# Fitting a minibinder to a charged site on a MOSC domain

A surface rich in arginine and lysine poses an awkward chemical problem. Its charges are comfortable in water, so a binder that covers them must make up for the lost solvation while also fitting the nonpolar atoms between them. The target here, a MOSC domain-containing protein, offered such a site. All structures and binding outcomes below were computed, and none was measured.

Target sequence: MSQDSQVSKVTALYRYPVKGFTPQPCESLTVQPDGRIAGDRVLAVRFADSATPEDKDGLDYWPKAKGLCLQDFPTLARLRVDFDRRTLTFRDRTDNDAVLVSAGLDQAGRREICDALADWILAGPDAKRLGRLGRLPLELVGDGESARFQDRPRGFVSLHSEESVREVEQANGAVPLDDRRFRSNIVIDGVPARTELDWAVDNTDLTVGAVRFTAQKTIVRCMAVTANPDTGVRDANLLKVLTAEVGLAEPALGVLLLPTDATGPGEVGSDSGTGGVLRIGDRVSVG

Starting minibinder, 88 residues: GLNVEAFVENDEFADLFRDFEKTFRAIMGRRDVDFDDYLDFRDETLALYDAIVTKYPPDSPEGQQFQEFLARFQARMQDDQPGFSFDQ

Predicted starting complex, target first:
Amino acid sequence: MSQDSQVSKVTALYRYPVKGFTPQPCESLTVQPDGRIAGDRVLAVRFADSATPEDKDGLDYWPKAKGLCLQDFPTLARLRVDFDRRTLTFRDRTDNDAVLVSAGLDQAGRREICDALADWILAGPDAKRLGRLGRLPLELVGDGESARFQDRPRGFVSLHSEESVREVEQANGAVPLDDRRFRSNIVIDGVPARTELDWAVDNTDLTVGAVRFTAQKTIVRCMAVTANPDTGVRDANLLKVLTAEVGLAEPALGVLLLPTDATGPGEVGSDSGTGGVLRIGDRVSVG
Amino acid sequence: GLNVEAFVENDEFADLFRDFEKTFRAIMGRRDVDFDDYLDFRDETLALYDAIVTKYPPDSPEGQQFQEFLARFQARMQDDQPGFSFDQ
């Protein structure tokens, strides 16, 4: 007796071309052999004193607190990011998507982007934080191809369920919450709330479309989730909702995944895994 | 509380640890601490950390001692604001 033939499926997919900035919704994602997503975190906007990577366990590490990110600069939520591998465009979604800046990735284009972002931030409520010593001028780093700017040195694919978000929404007084707050690559439905946390604890194998993953760990959320995803206003302390109202020991939502056959230390460009393409509507099954 | 004397064996480190403790107490004594105050405190702490590791590498005894101190401060801050982290 099978009632679970349509239990779980992919409902949304997101890339984040620029580390710490807003999502680019997409119809498909390519999981690379190294376990990273093509076109995901291929660029970053760094403070002047942090334009080169640190080393963490033999891997390049790009601390998010040493560059622009939604955690520290919530007004970045107002900026829609569009990247087509040649042209990087920022639009202000609170001003009818007016173009703030659009440029290529040559030296002149990078300077134009960084200057426009800096001027825009300095004109708003996050100006003082950007003005701290050593932060200006901003630098746009990355080649726009290599997916190297994940928050952790090892690149992971992130997933959460709509049911987990709805549980938080209810615990927060039934105020609608948008999936974008949680910055996952993959959003699914068809599971009880927090099922993906159990997958993390058990290191469950799961198949999403053509790709077999092994769940690695829960995602403990940072202050980025407190900011409204359209306005950047910190309008909900979801970290306290997750701990005090949902009752979690840590403010966790979602799970980090690796392709089951991706077995190396996770260097950018390694090809220990196979990868594959994920699409909206792909089935999700344990095993 | 934290035992600052366990981390401070020379006058330079003692001053740095006392500065961290003073800042922590100032923030935690305020009634209206918002998210930007926590981020400002994190930024101040990271700037002091960067100064320390410039002089004492992270794998030195002084660097390791400071990292342990930061972990204790992080845990204490997380009691008040879940999700706070010195980790970047």

In the starting model, the binder's third helix laid Phe35, Tyr38 and Leu39 against target Met223 and turned several aspartates toward target Arg129, Arg132 and Arg135. The binder's C-terminal tail also lay along the target. Each round edited the best binder so far, the parent sequence, and was judged against it.

## The arginine cluster and the tail

Round 1 combined D43W, P82Y and F84I. Binder Asp43 had formed salt bridges with target Arg129, Arg132 and Arg135. In the tail, Pro82 had rested on target Leu239, Lys240, Thr243 and Pro251, and Phe84 on target Met223. According to the model, these edits likely diminished binding greatly, and no reliable pose emerged. Losing a carboxylate among arginines was a plausible cause, though the tail edits could also have been responsible.

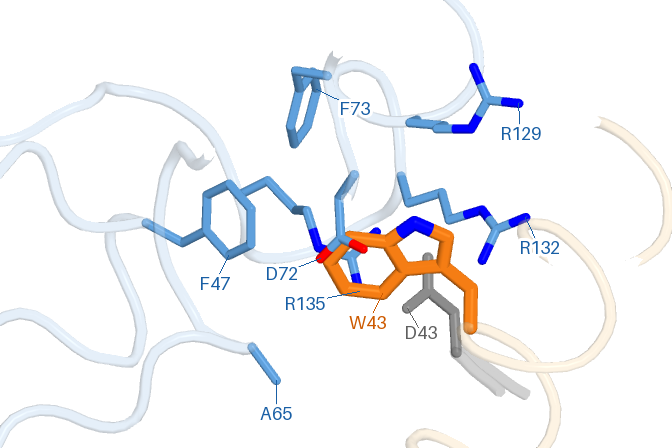
D43W, with the old side chain gray, the new one orange, and target residues including Asp72, Arg129, Arg132 and Arg135 blue. Each close-up shows one of several predicted models, with close polar atoms joined by dashes; some don't hold up in repeat predictions, and the text doesn't count them.

Round 2 made F84M alone, replacing the ring that lay on target Met223. The variant was predicted to perform worse than the parent sequence and could not be placed with confidence. Methionine is also nonpolar, so the ring's shape or rigidity may have mattered in this background.

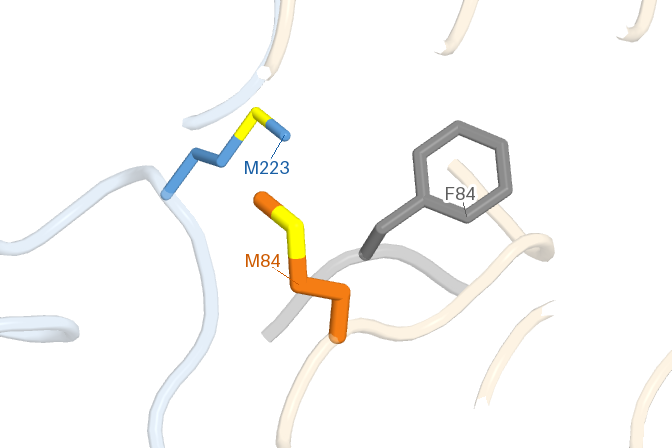
F84M beside target Met223, with the variant laid onto the earlier design's pose.

Round 3 paired D43E, at the aspartate facing the target's arginine cluster, with Q81N, at a glutamine hydrogen-bonded to target Asn237. The predicted outcome was a large loss of affinity, with the binding geometry left uncertain. Each edit kept its functional group but changed its reach by one methylene, which suggested that distance mattered at one or both positions.

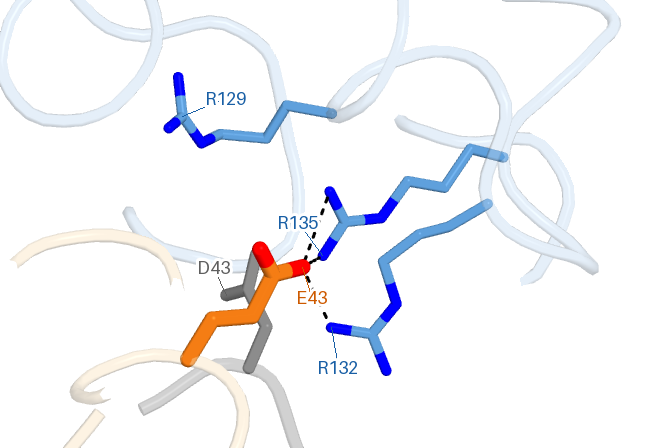
D43E with target Arg129, Arg132 and Arg135.

Round 4 made P82S, at the proline nestled against target Leu239, Lys240, Thr243 and Pro251. After this edit, the computed affinity was lower, and the complex had no dependable arrangement. Serine offers less nonpolar surface and frees the backbone, and either change could have loosened the tail. The starting design remained the parent sequence.

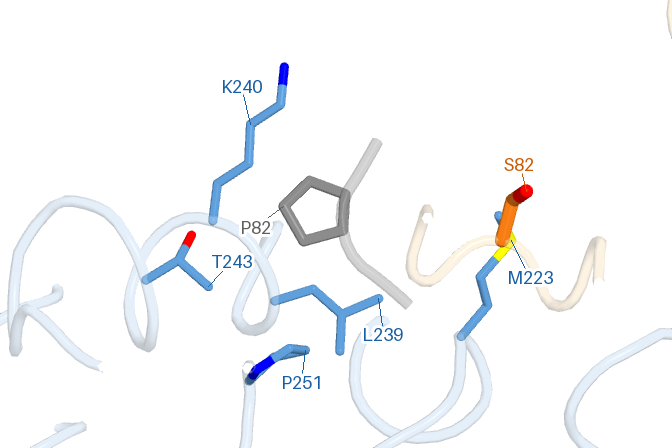
P82S laid onto the earlier design's pose, with target Met223, Leu239, Lys240, Thr243 and Pro251.

## In and around the third helix

Round 5 brought together V33P in the loop before the third helix, T54R within that helix, and M77L in the fourth. None of the old residues had steadily touched the target. The model indicated that the combination likely enhanced binding, and all three edits were carried forward. The new residues made no steady contact either, so contacts did not explain the gain. An effect on the binder's own fold was possible, but no single edit could be credited.

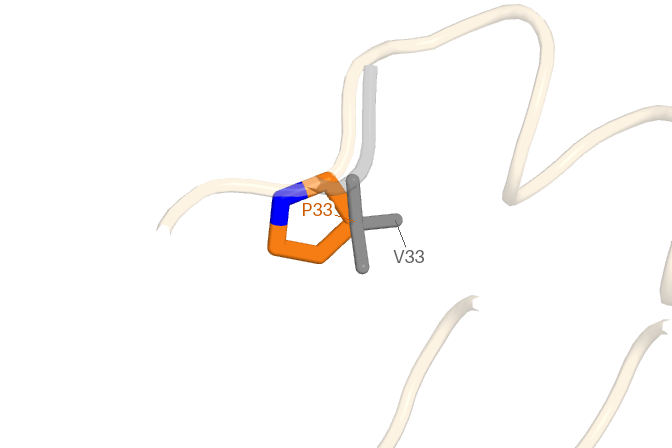
V33P, with no target residue close enough to be drawn.

Round 6 made A47R, at an alanine that only grazed target Arg132. This variant outperformed the parent sequence in the prediction, and the edit was kept. Binder Arg47 now sat near the like charge of target Arg132, while binder Tyr38 and Phe84 lost their packing on target Met223. None of that accounted for an improvement. Perhaps the arginine steadied its own acidic helix.

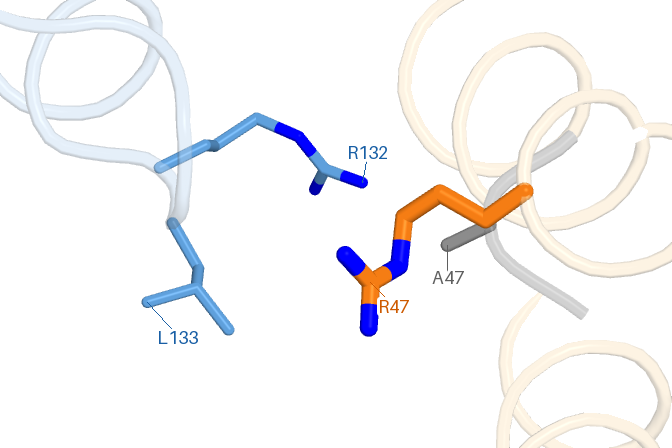
A47R with target Arg132 and Leu133.

Round 7 combined Y38R and D50E. Binder Tyr38 by then had no steady target contact, whereas binder Asp50 formed a salt bridge with target Lys66. The calculation returned a large loss of affinity and no trustworthy pose. An arginine may have been unwelcome near this basic surface, or the longer acid may have fitted the lysine poorly.

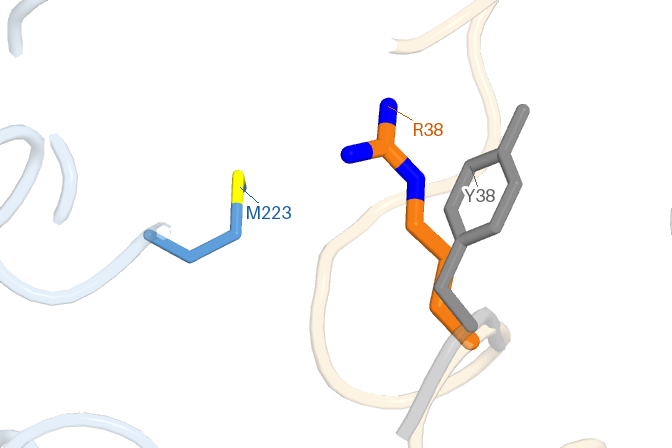
Y38R with target Met223.

## The methionine patch and its neighbours

Round 8 made L39F, at a leucine packed against target Asp72, Arg129 and Met223. With this edit, the modelled affinity was far lower. The ring still reached target Met223, but its other partners became target Gln71 and Arg234, and binder Arg42 came off target Ala65. The larger side chain probably did not fit the leucine's space and disturbed the seating of the helix.

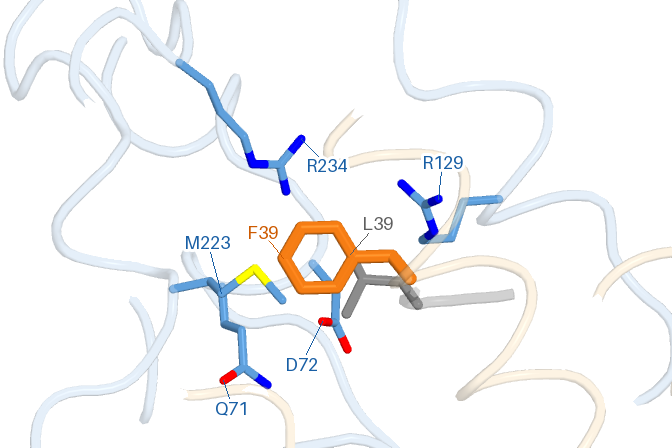
L39F among target Gln71, Asp72, Arg129, Met223 and Arg234.

Round 9 paired F35Y with Q88E. Binder Phe35 had covered target Met223, Thr226, Arg234 and Asn237, and the binder's terminal Gln88 had leaned on target Pro63 and Lys64. By the model's account, the pair likely diminished binding. The tyrosine kept target Met223 and Arg234 but exchanged the other partners for target Gln71, while the glutamate made a backbone hydrogen bond with target Lys64. The added hydroxyl may have shifted the ring, although the terminal edit could equally have contributed.

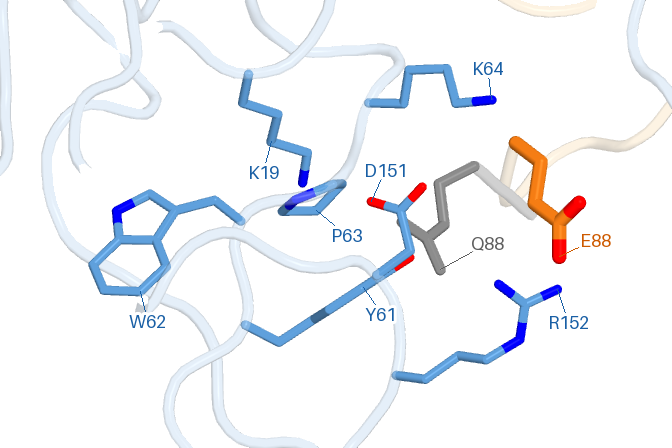
Q88E with target residues including Tyr61, Pro63 and Lys64.

Round 10 combined F35Y, Y38K and D43W. In the parent sequence, Phe35 lay on the patch around target Met223, Tyr38 had no steady partner, and Asp43 engaged the target's arginine cluster. The variant fared far worse in the prediction, and its position on the target was unresolved. As in round 1, a bulky neutral indole had replaced the carboxylate, which made that edit a suspect without isolating it.

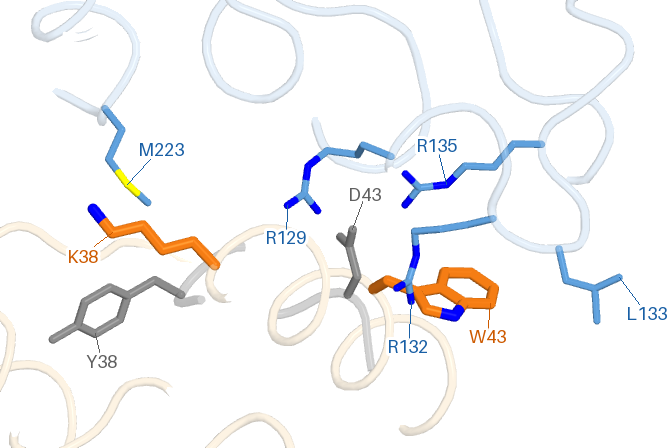
D43W and Y38K laid onto the earlier design's pose, with target Arg129, Arg132, Leu133, Arg135 and Met223.

## The lysine contacts and the tail

Round 11 made D50W, D80Y and Q88D. Binder Asp50 had paired with target Lys66, binder Asp80 had made a backbone hydrogen bond with target Lys240, and binder Gln88 had touched target Pro63 and Lys64. A large loss of affinity was predicted, with no convincing placement. Trading acids near lysines for large aromatics may have cost electrostatic attraction and introduced crowding.

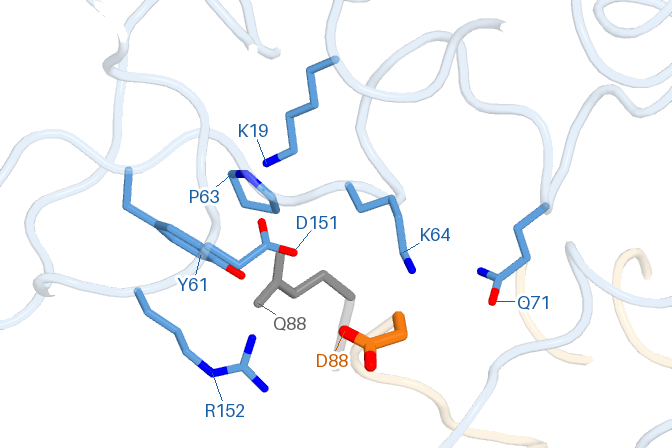
Q88D with target residues including Tyr61, Pro63, Lys64 and Gln71.

Round 12 made Q81L, at a glutamine that by then only brushed target Asn237, Leu239 and Lys240. Afterward, the expected affinity was lower. The leucine settled against target Met223 and Leu239, but binder Asp36 lost its salt bridge with target Arg234. The new nonpolar contact apparently did not repay the polar interaction given up elsewhere.

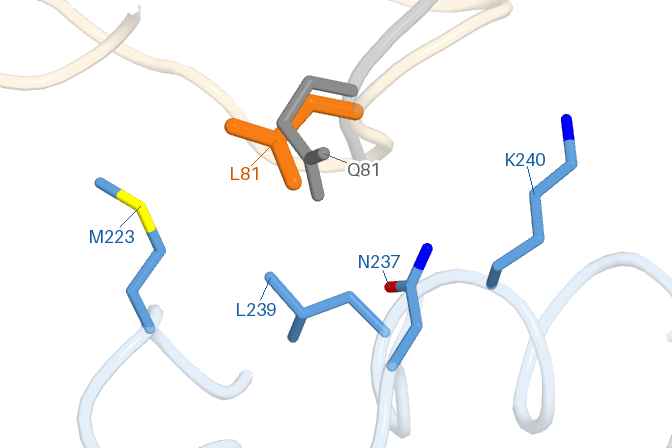
Q81L with target Met223, Asn237, Leu239 and Lys240.

## The scaffold behind the interface

Round 13 combined E9K in the first helix with R30K in a loop. Neither old residue had a steady target contact. The model suggested that these edits likely enhanced binding, and both joined the parent sequence, which had last changed in round 6. Neither lysine engaged the target steadily, so any explanation, such as altered charge pairing within the binder, was conjecture.

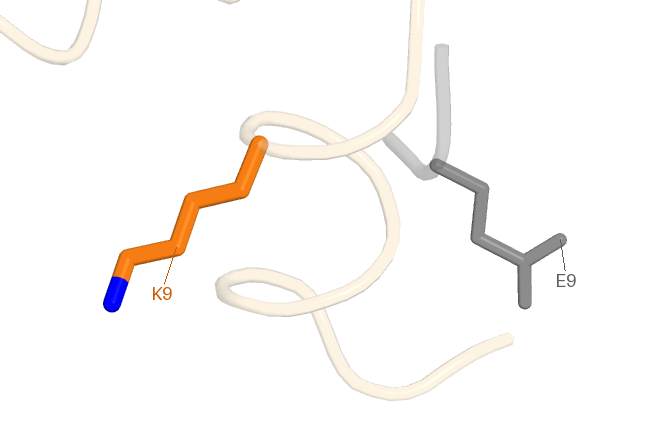
E9K, with the old binder laid onto the new pose and no target residue near enough to be drawn.

Round 14 made T23S in the second helix and Q65R in the fourth, again at positions without a steady target partner. The variant was predicted to perform about on par with the parent sequence and was not kept. The new residues also lacked steady contacts, although binder Arg42 came near the like charge of target Arg129, at no evident net cost.

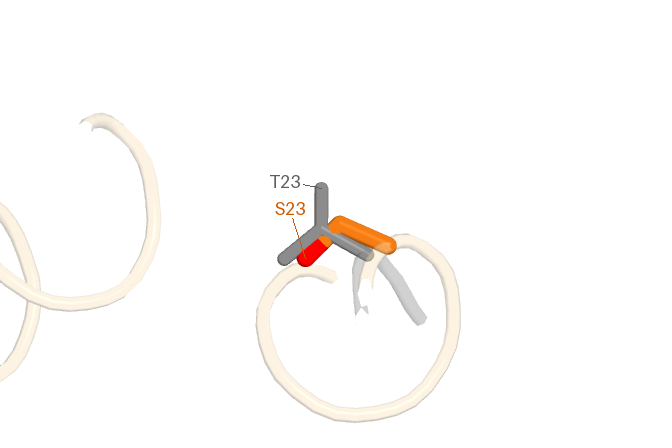
T23S, with no target residue within drawing range.

## The binding face of the third helix

Round 15 combined F35L, D43E and R47S. Binder Phe35 had lain on target Met223, Thr226 and Arg234, binder Asp43 had bridged the arginine cluster, and binder Arg47 had stood near target Arg132. The prediction was a large loss of affinity. The leucine retained the ring's partners and added target Asn237, while the serine made no steady contact. The glutamate kept salt bridges with target Arg132 and Arg135 but merely packed against target Arg129. Binder Asp36 also lost its backbone hydrogen bond with that arginine, and binder Leu39 left target Asp72. A poorer fit around target Arg129 would agree with round 3, but the smaller side chain at binder position 35 or the loss of binder Arg47 could also have mattered.

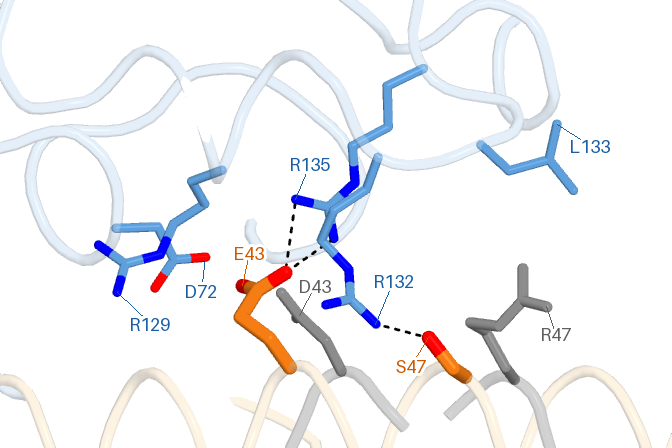
D43E and R47S with target Asp72, Arg129, Arg132, Leu133 and Arg135.

Round 16 paired L39D with R42E. Binder Leu39 had sat against target Asp72, Arg129 and Met223, while binder Arg42 had touched target Ala65 and formed a salt bridge with target Asp72. After these edits, the computed affinity was far lower, and no clear binding mode remained. Both edits put acids where target Asp72 would probably repel them, while removing a nonpolar contact and a complementary charge.

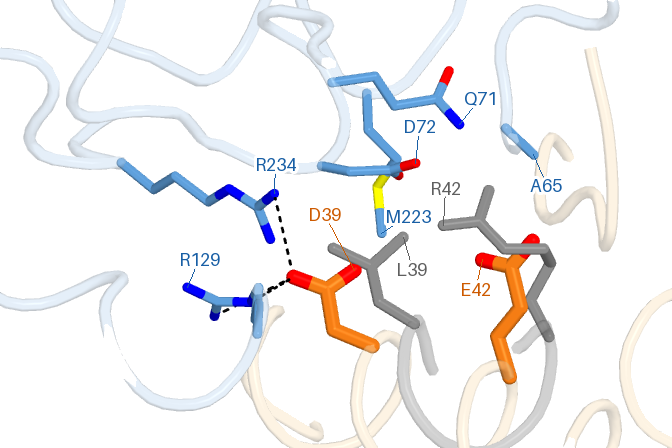
L39D and R42E with target Ala65, Gln71, Asp72, Arg129, Met223 and Arg234.

## The whole interface

The best design was the one from round 13, carrying E9K, R30K, V33P, A47R, T54R and M77L. It was predicted to bind far better than the starting design, with a confidently modelled interface.

Final sequence: GLNVEAFVKNDEFADLFRDFEKTFRAIMGKRDPDFDDYLDFRDETLRLYDAIVRKYPPDSPEGQQFQEFLARFQARLQDDQPGFSFDQ

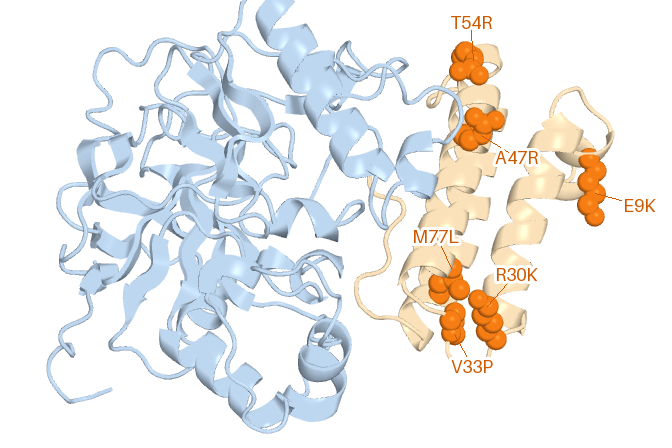
The whole final complex, with the target pale blue, the binder pale orange, and side chains that differ from the start as orange spheres.

The predictions favored a binder whose third helix carried the interface, with Phe35 and Leu39 against target Met223. Beside them, binder Asp36, Asp40, Asp43 and Glu44 met the target's arginines, binder Asp50 met target Lys66, and binder Arg42 answered target Asp72. In the tail, they favored a polar Gln81 near target Asn237 and a rigid Pro82 on target Leu239, Lys240 and Thr243, with the binder's Phe84 and Gln88 left in place.

They disfavored an aromatic ring at binder position 39, leucine at 81, serine at 82 and, in the starting background, methionine at 84. Combined edits also argued, less decisively, against tyrosine at 35, acids at 39 and 42, and longer or bulkier replacements for the aspartates at 43 and 50. Overall, the predictions favored preserving the close-fitting nonpolar and charged side chains on the binding face and making changes at its edge or in the scaffold behind it.